Substitutions in a minibinder against arsenate reductase

The target is arsenate reductase: MITIYQYPKCSTCQRAMTELKQLVSDFEVIDVKANPPKAQDLKHWMETSGYTIKNFFNTSGNSYRDLGLKDKIDHLSLDEAAELLATDGMLIKRPILIKDGNVLQVGYRKPYQDLNLS

The starting minibinder is: EFYEYFPSSREFRQYLINIAREIARRYDRRNGNIEGQEIFDDFKDAAMQIKSDRDFYYQFLDNFEDLLD

In silico complex, binder last:
């Protein structure tokens, strides 16, 4: 099961969605603002994906800036980061591509065709 | 302040957007990926929401300074 967490108004997400539709016929789409992932899921992803805690944050966003997170991000525990991300979906880096509950990619750093979607 | 030497906020921000675009393009050519394009698009999407030129400039530095060769 392929799932993409995204935000419809995000230019990067629109590009990622366009590519994903060309590669996969059936997948789940979740709007991170409307339905942010639970803290438990975020914690699992951060622990198992090989990405850093900071990689899961939308560092370009207003929510990140307004909370002063640039000065705090390196001092957040995993639990603190997961809880914070779960409370405001606009803090979450997007898109996030998930296969069978595990992260394939956070952000859109490589074309999805270069990933193992099968 | 560096941004104070531009005739307007609009011109200052467009100048930085143009530089950001070129930095991102060079990074992706150098690395053979699309990470630079992601960083640029995310920066540009955020641009309308950044109220002050000072914050805009620091956001530019945060996103693009490390992409320089």
């Amino acid at each position: 099961m392929i799932t993409i967490y995204q935000y419809p108004k995000c230019s990067t997400c629109q590009r990622a969605m366009t590519e994903l539709k060309q590669l996969v016929s059936d997948f789940e789409v979740i709007d991170v603002k409307a339905n942010p992932p639970k803290a438990q899921d975020l914690k699992h992803w951060m622990e198992t994906s090989g990405y850093t805690i900071k990689n899961f944050f939308n560092t370009s966003g207003n929510s990140y800036r307004d909370l002063g997170l640039k000065d705090k991000i390196d001092h957040l525990s995993l639990d603190e980061a997961a809880e914070l991300l779960a409370t405001d979906g606009m803090l979450i880096k997007r898109p996030i591509l998930i296969k069978d509950g595990n992260v394939l990619q956070v952000g859109y750093r490589k074309p999805y065709q270069d990933l193992n979607l099968s | 302040e560096f941004y104070e030497y531009f005739p307007s906020s609009r011109e200052f921000r467009q100048y930085l957007i143009n530089i950001a675009r070129e930095i991102a393009r060079r990074y992706d050519r150098r690395n053979g990926n699309i990470e630079g394009q992601e960083i640029f698009d995310d920066f540009k999407d955020a641009a309308m929401q950044i109220k002050s030129d000072r914050d805009f400039y620091y956001q530019f530095l945060d996103n693009f300074e490390d992409l320089l060769d």

Every structure and every effect on binding described here comes from computation, and none has been measured.

The first design is p.Glu38Trp, in binder helix 2. Glu38 rests against target Thr12, Gly107 and Tyr108, forms a salt bridge with Lys93 and hydrogen-bonds to the Tyr108 backbone. Predicted binding is much weaker, so the starting sequence remains the parent for the next design. No reliable complex emerges, perhaps because the bulky indole cannot fit this polar site.

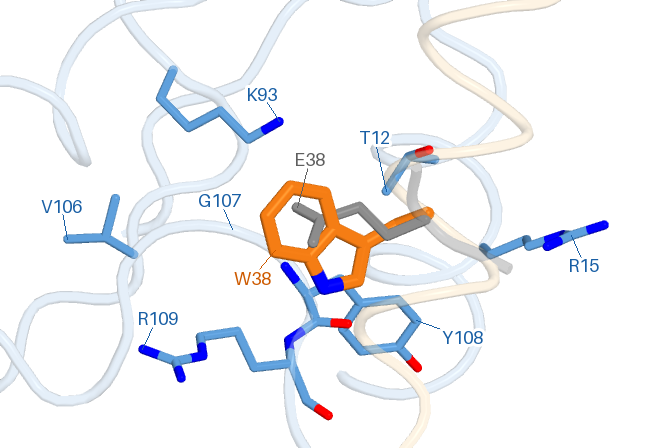
The p.Glu38Trp site, with the old side chain gray, the new one orange and target residues, including Thr12, Lys93 and Tyr108, blue. In every panel, a dashed line is a polar contact in that particular model; the description keeps to bonds found in a majority of the models.

In helix 3, p.Tyr58Glu replaces a tyrosine that has no consistent contact with the target. This design is predicted to bind better and becomes the parent sequence. Glu58 makes no consistent contact either, so direct interactions do not explain the gain. Added negative charge may suit a target surface rich in lysine and arginine.

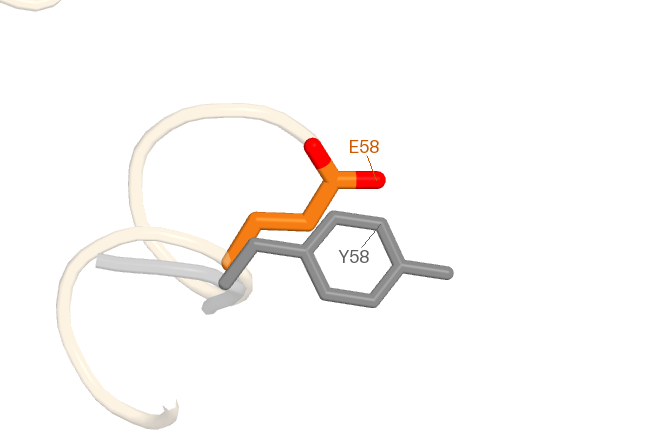
The p.Tyr58Glu site, with no target residue near enough to draw.

With p.Glu38Gln, an amide replaces the carboxylate that pairs with target Lys93 and bonds to the Tyr108 backbone. Predicted binding is improved, and the substitution is carried forward. Gln38 lies against target Thr12 and hydrogen-bonds to the backbones of Arg94 and Tyr108. An amide can donate as well as accept hydrogen bonds, which may suit this backbone-lined site. The gain comes even though binder Asp41 loses contact with target Ser11, and binder Asp42 loses its salt bridge to Lys93.

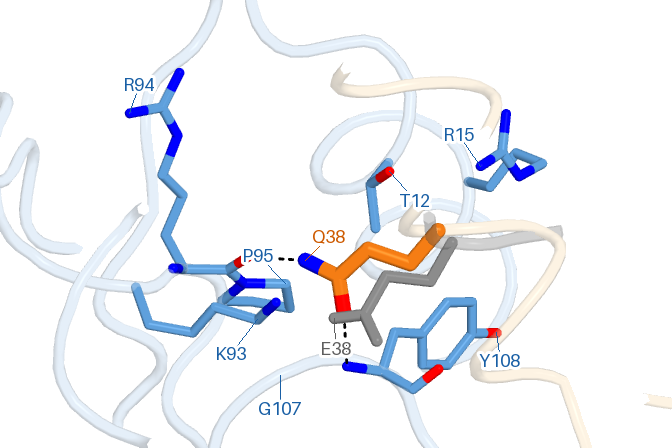
The p.Glu38Gln substitution among target Thr12, Lys93, Arg94 and Tyr108.

Further along helix 2, p.Gln49Glu alters a residue that touches and hydrogen-bonds to target Asn62. Predicted binding is essentially unchanged, and the parent sequence stays. Glu49 keeps the hydrogen bond without the packing, suggesting that either an amide or an acid serves here.

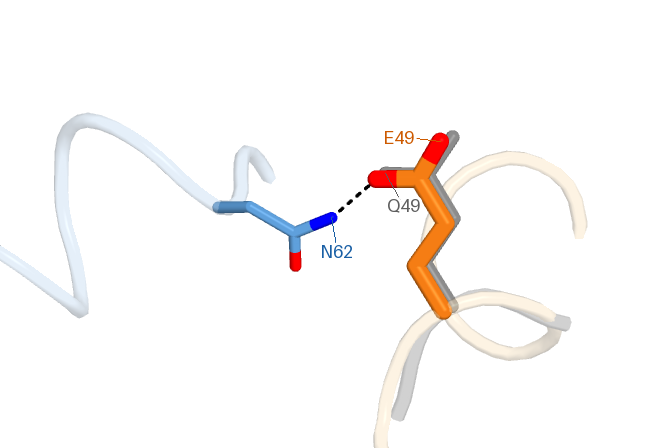
The p.Gln49Glu substitution beside target Asn62.

The substitution p.Asn63Thr changes a helix 3 residue that hydrogen-bonds to target Ser60. The design scores about level with the parent sequence and is not kept. Thr63 has no lasting target contact, so the original bond probably contributes little.

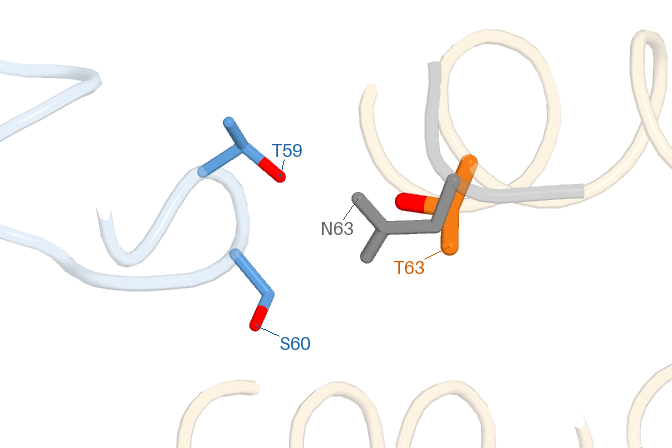
The p.Asn63Thr substitution near target Thr59 and Ser60.

Also in helix 3, p.Asp55Glu lengthens an acid that touches target Arg65 in the starting model but has no regular partner in the parent sequence. Predicted binding is much the same, and Asp55 stays. Glu55 finds no regular partner either, so extra reach seems to offer nothing.

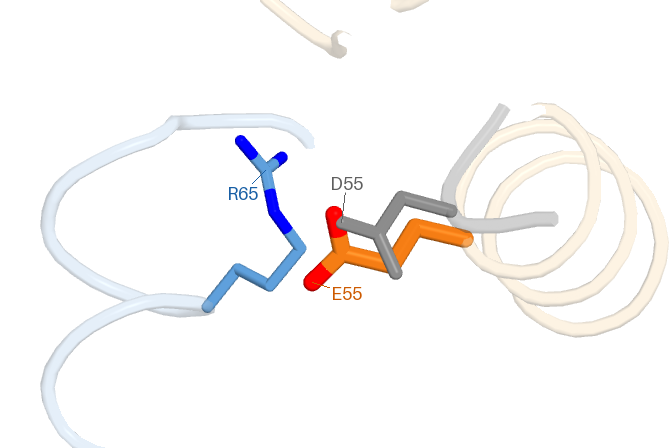
The p.Asp55Glu substitution with target Arg65.

In the loop before helix 2, p.Asn33Thr replaces a residue that only grazes target Arg109. The design is predicted to bind about as well as the parent sequence, which is retained. Thr33 makes the same glancing contact, consistent with a peripheral role.

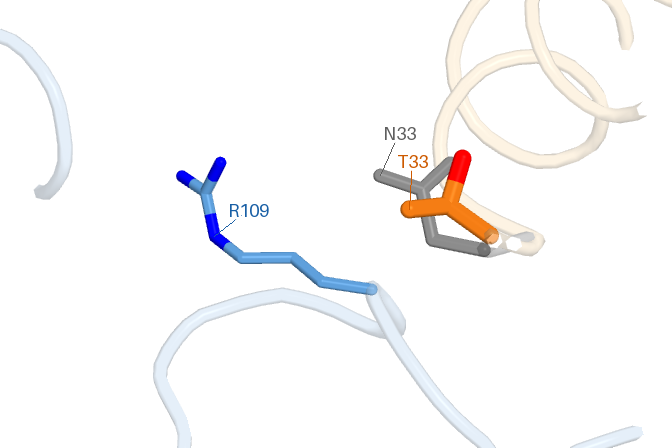
The p.Asn33Thr substitution next to target Arg109.

Next, p.Asn63Arg puts a long, positive side chain in place of the asparagine bonded to target Ser60. This is a far poorer predicted binder and is dropped. Its placement on the target is uncertain, leaving no contacts to interpret. Since threonine gives up the same bond harmlessly, arginine's size or charge is the likelier cause.

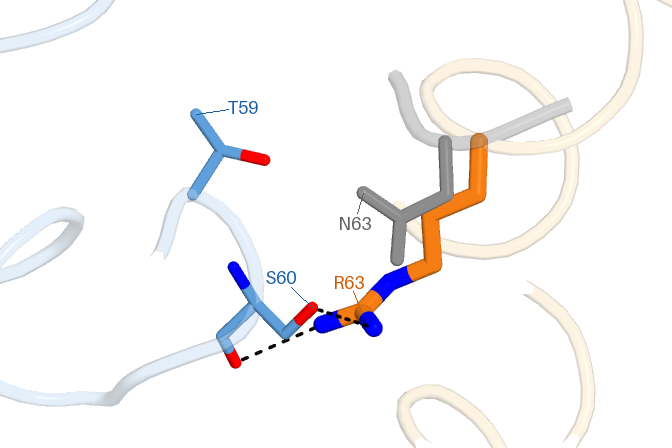
The p.Asn63Arg substitution with target Thr59 and Ser60.

The design p.Gln38Trp replaces the glutamine that touches target Thr12 and bonds to the Arg94 and Tyr108 backbones. It scores far below the parent sequence, so Gln38 stays. As before, tryptophan yields no dependable binding arrangement, which strengthens the inference that the site cannot accommodate a large ring.

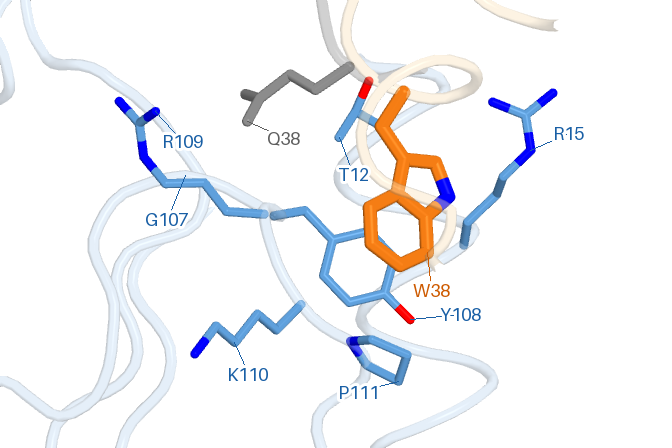
The p.Gln38Trp substitution among target Thr12, Arg15, Tyr108 and Arg109.

One helical turn along, p.Asp42Ala removes the carboxylate that hydrogen-bonds to target Thr12. Predicted binding is greatly reduced, and the substitution is discarded. The binder cannot be placed with confidence. A methyl group offers neither charge nor hydrogen bonding, and either loss could matter.

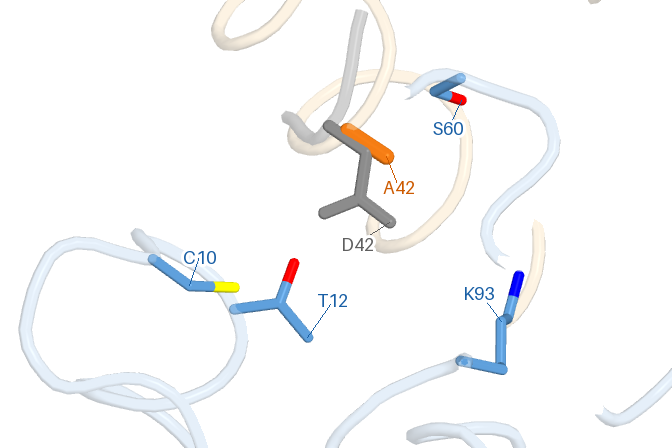
The p.Asp42Ala variant laid onto the earlier design's pose, with target Cys10, Thr12, Ser60 and Lys93.

At the same position, p.Asp42Asn exchanges the acid bonded to target Thr12 for a similarly sized amide. The design is predicted to bind far worse, and Asp42 remains. Again there is no trustworthy complex. Because asparagine can still hydrogen-bond, the alanine and asparagine results together point to a need for negative charge, plausibly because target Lys93 is nearby.

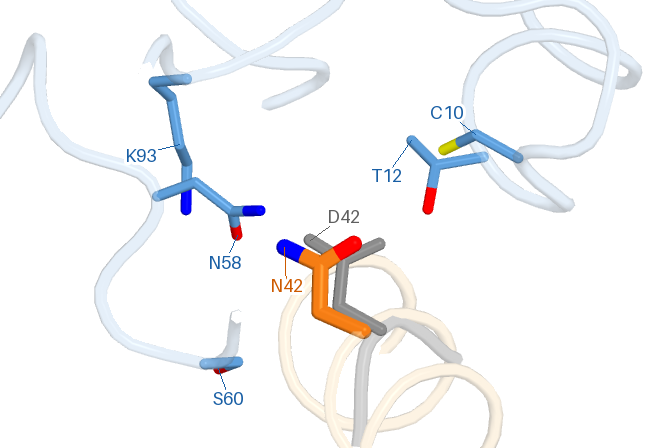
The p.Asp42Asn substitution among target Cys10, Thr12, Asn58, Ser60 and Lys93.

Back in helix 3, p.Asn63Phe sets an aromatic ring where asparagine hydrogen-bonds to target Ser60. The design scores far below the parent sequence and is not kept. Phe63 leans against Ser60, but three other contacts disappear: the bond from binder Gln49 to target Asn62, the bond from binder Gln59 to the target Thr59 backbone, and the packing of binder Asp62 against target Lys70. Phenylalanine is uncharged, so bulk is the likely problem it shares with arginine.

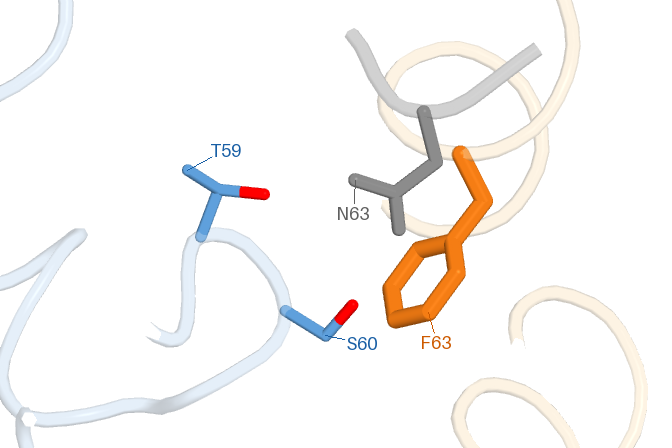
The p.Asn63Phe substitution beside target Thr59 and Ser60.

Early in helix 2, p.Glu35Asn shortens and neutralizes a residue that lies along target Arg109 and forms a salt bridge with it. Predicted binding is much weaker, so the parent sequence keeps Glu35. Asn35 merely brushes target Tyr108, and binder Gln59 loses its bond to the target Thr59 backbone. Asparagine probably lacks the reach and charge to hold Arg109.

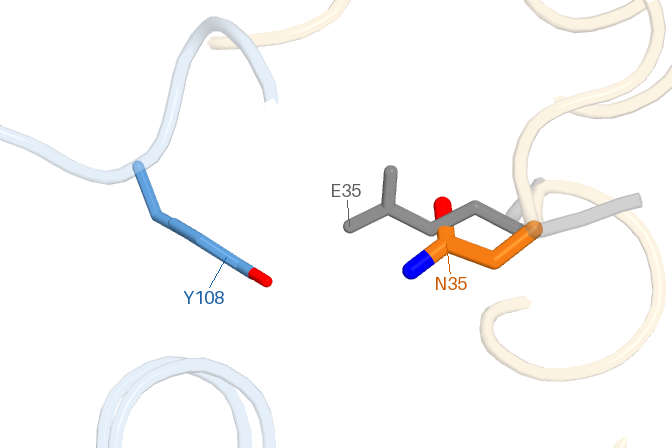
The p.Glu35Asn substitution near target Tyr108, with the old binder laid onto the new pose.

Another helix 2 substitution, p.Asp45Thr, replaces an aspartate that hydrogen-bonds to the backbone and side chain of target Ser11. The result is a much poorer predicted binder, which is set aside. Thr45 makes no stable contact, and binder Asp42 loses its bond to target Thr12. A hydroxyl apparently cannot reproduce the carboxylate's hold, which may also steady neighbouring interactions.

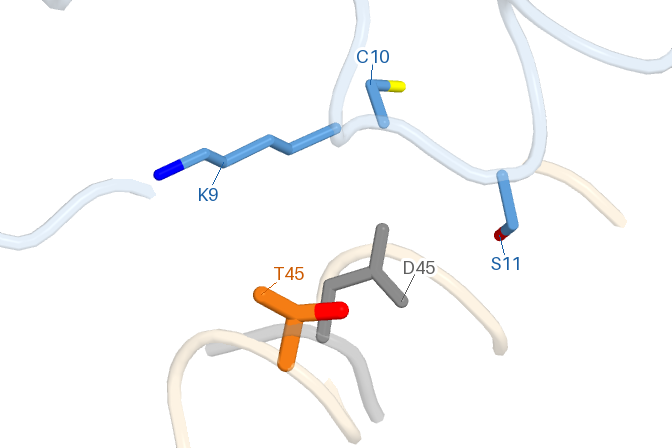
The p.Asp45Thr substitution with target Lys9, Cys10 and Ser11.

With p.Asn63Ser, a small hydroxyl side chain replaces the amide bonded to target Ser60. Predicted binding is about the same, and Asn63 stays. Ser63 has no persistent target contact, and binder Gln59 loses its bond to the target Thr59 backbone. Neither bond appears essential, and serine, like threonine, seems small enough to be tolerated.

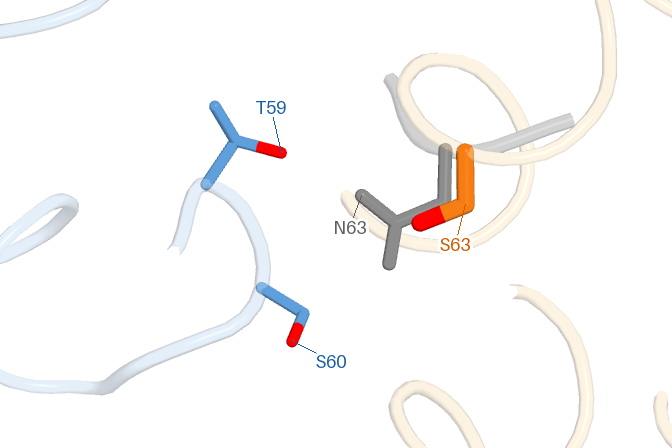
The p.Asn63Ser substitution near target Thr59 and Ser60.

In helix 2, p.Gln38Ser shortens the side chain that rests against target Thr12 and bonds to the Arg94 and Tyr108 backbones. Predicted binding is stronger, and this design becomes the parent sequence. Ser38 sits against Tyr108 and hydrogen-bonds to that residue's backbone, while its own backbone bonds to Thr12. Binder Glu35 gains a backbone-to-backbone bond with target Arg109, binder Asp41 touches target Ser11 again, and binder Asp42 recovers its salt bridge to target Lys93. The smaller polar side chain may let the helix settle closer, allowing its neighbours to engage.

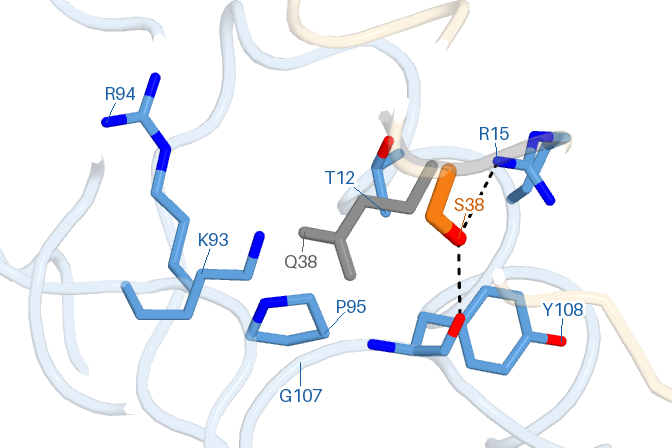
The p.Gln38Ser substitution among target Thr12, Lys93, Arg94 and Tyr108.

The best design overall is p.Glu38Ser/p.Tyr58Glu relative to the starting sequence. It is predicted to bind far better than the start, and its interface is modelled with confidence. Its sequence is: EFYEYFPSSREFRQYLINIAREIARRYDRRNGNIEGQSIFDDFKDAAMQIKSDRDFYEQFLDNFEDLLD

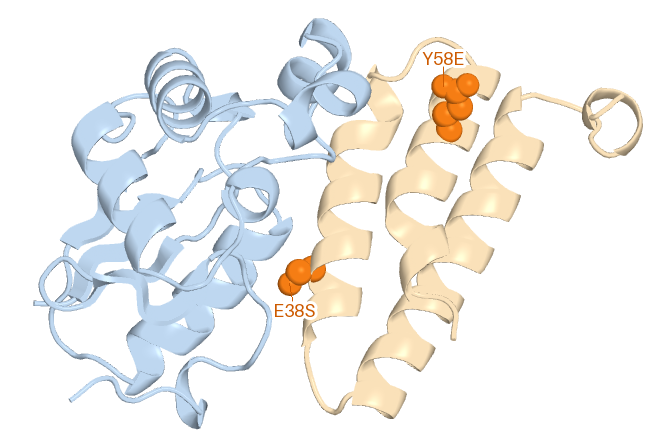
The whole final complex, with the target pale blue, the binder pale orange and the substituted side chains, Ser38 and Glu58, as orange spheres.

Against this target, the predictions favor a binder whose helix 2 carries the interface with a row of acids. Glu35 pairs with target Arg109, Asp42 engages target Thr12 and Lys93, and Asp45 holds target Ser11. Every neutral replacement tried at these positions greatly reduces predicted binding. Position 38 does best with a small, neutral, polar side chain, with serine ahead of glutamine and glutamine ahead of glutamate. Binder Ile34 lies along the target loop from Tyr108 to Pro111, and binder Asp41 and Asp62 pair with target Arg15 and Lys70 respectively, although no substitution tests them.

Elsewhere on the binder, the predictions favor glutamate over tyrosine at position 58, despite its lack of a regular partner, and are indifferent to the modest changes tried at 33, 49 and 55. Position 63 accepts a small polar residue, whether asparagine, threonine or serine. The changes to avoid are bulky side chains at 38 or 63 and loss of the acids at 35, 42 and 45.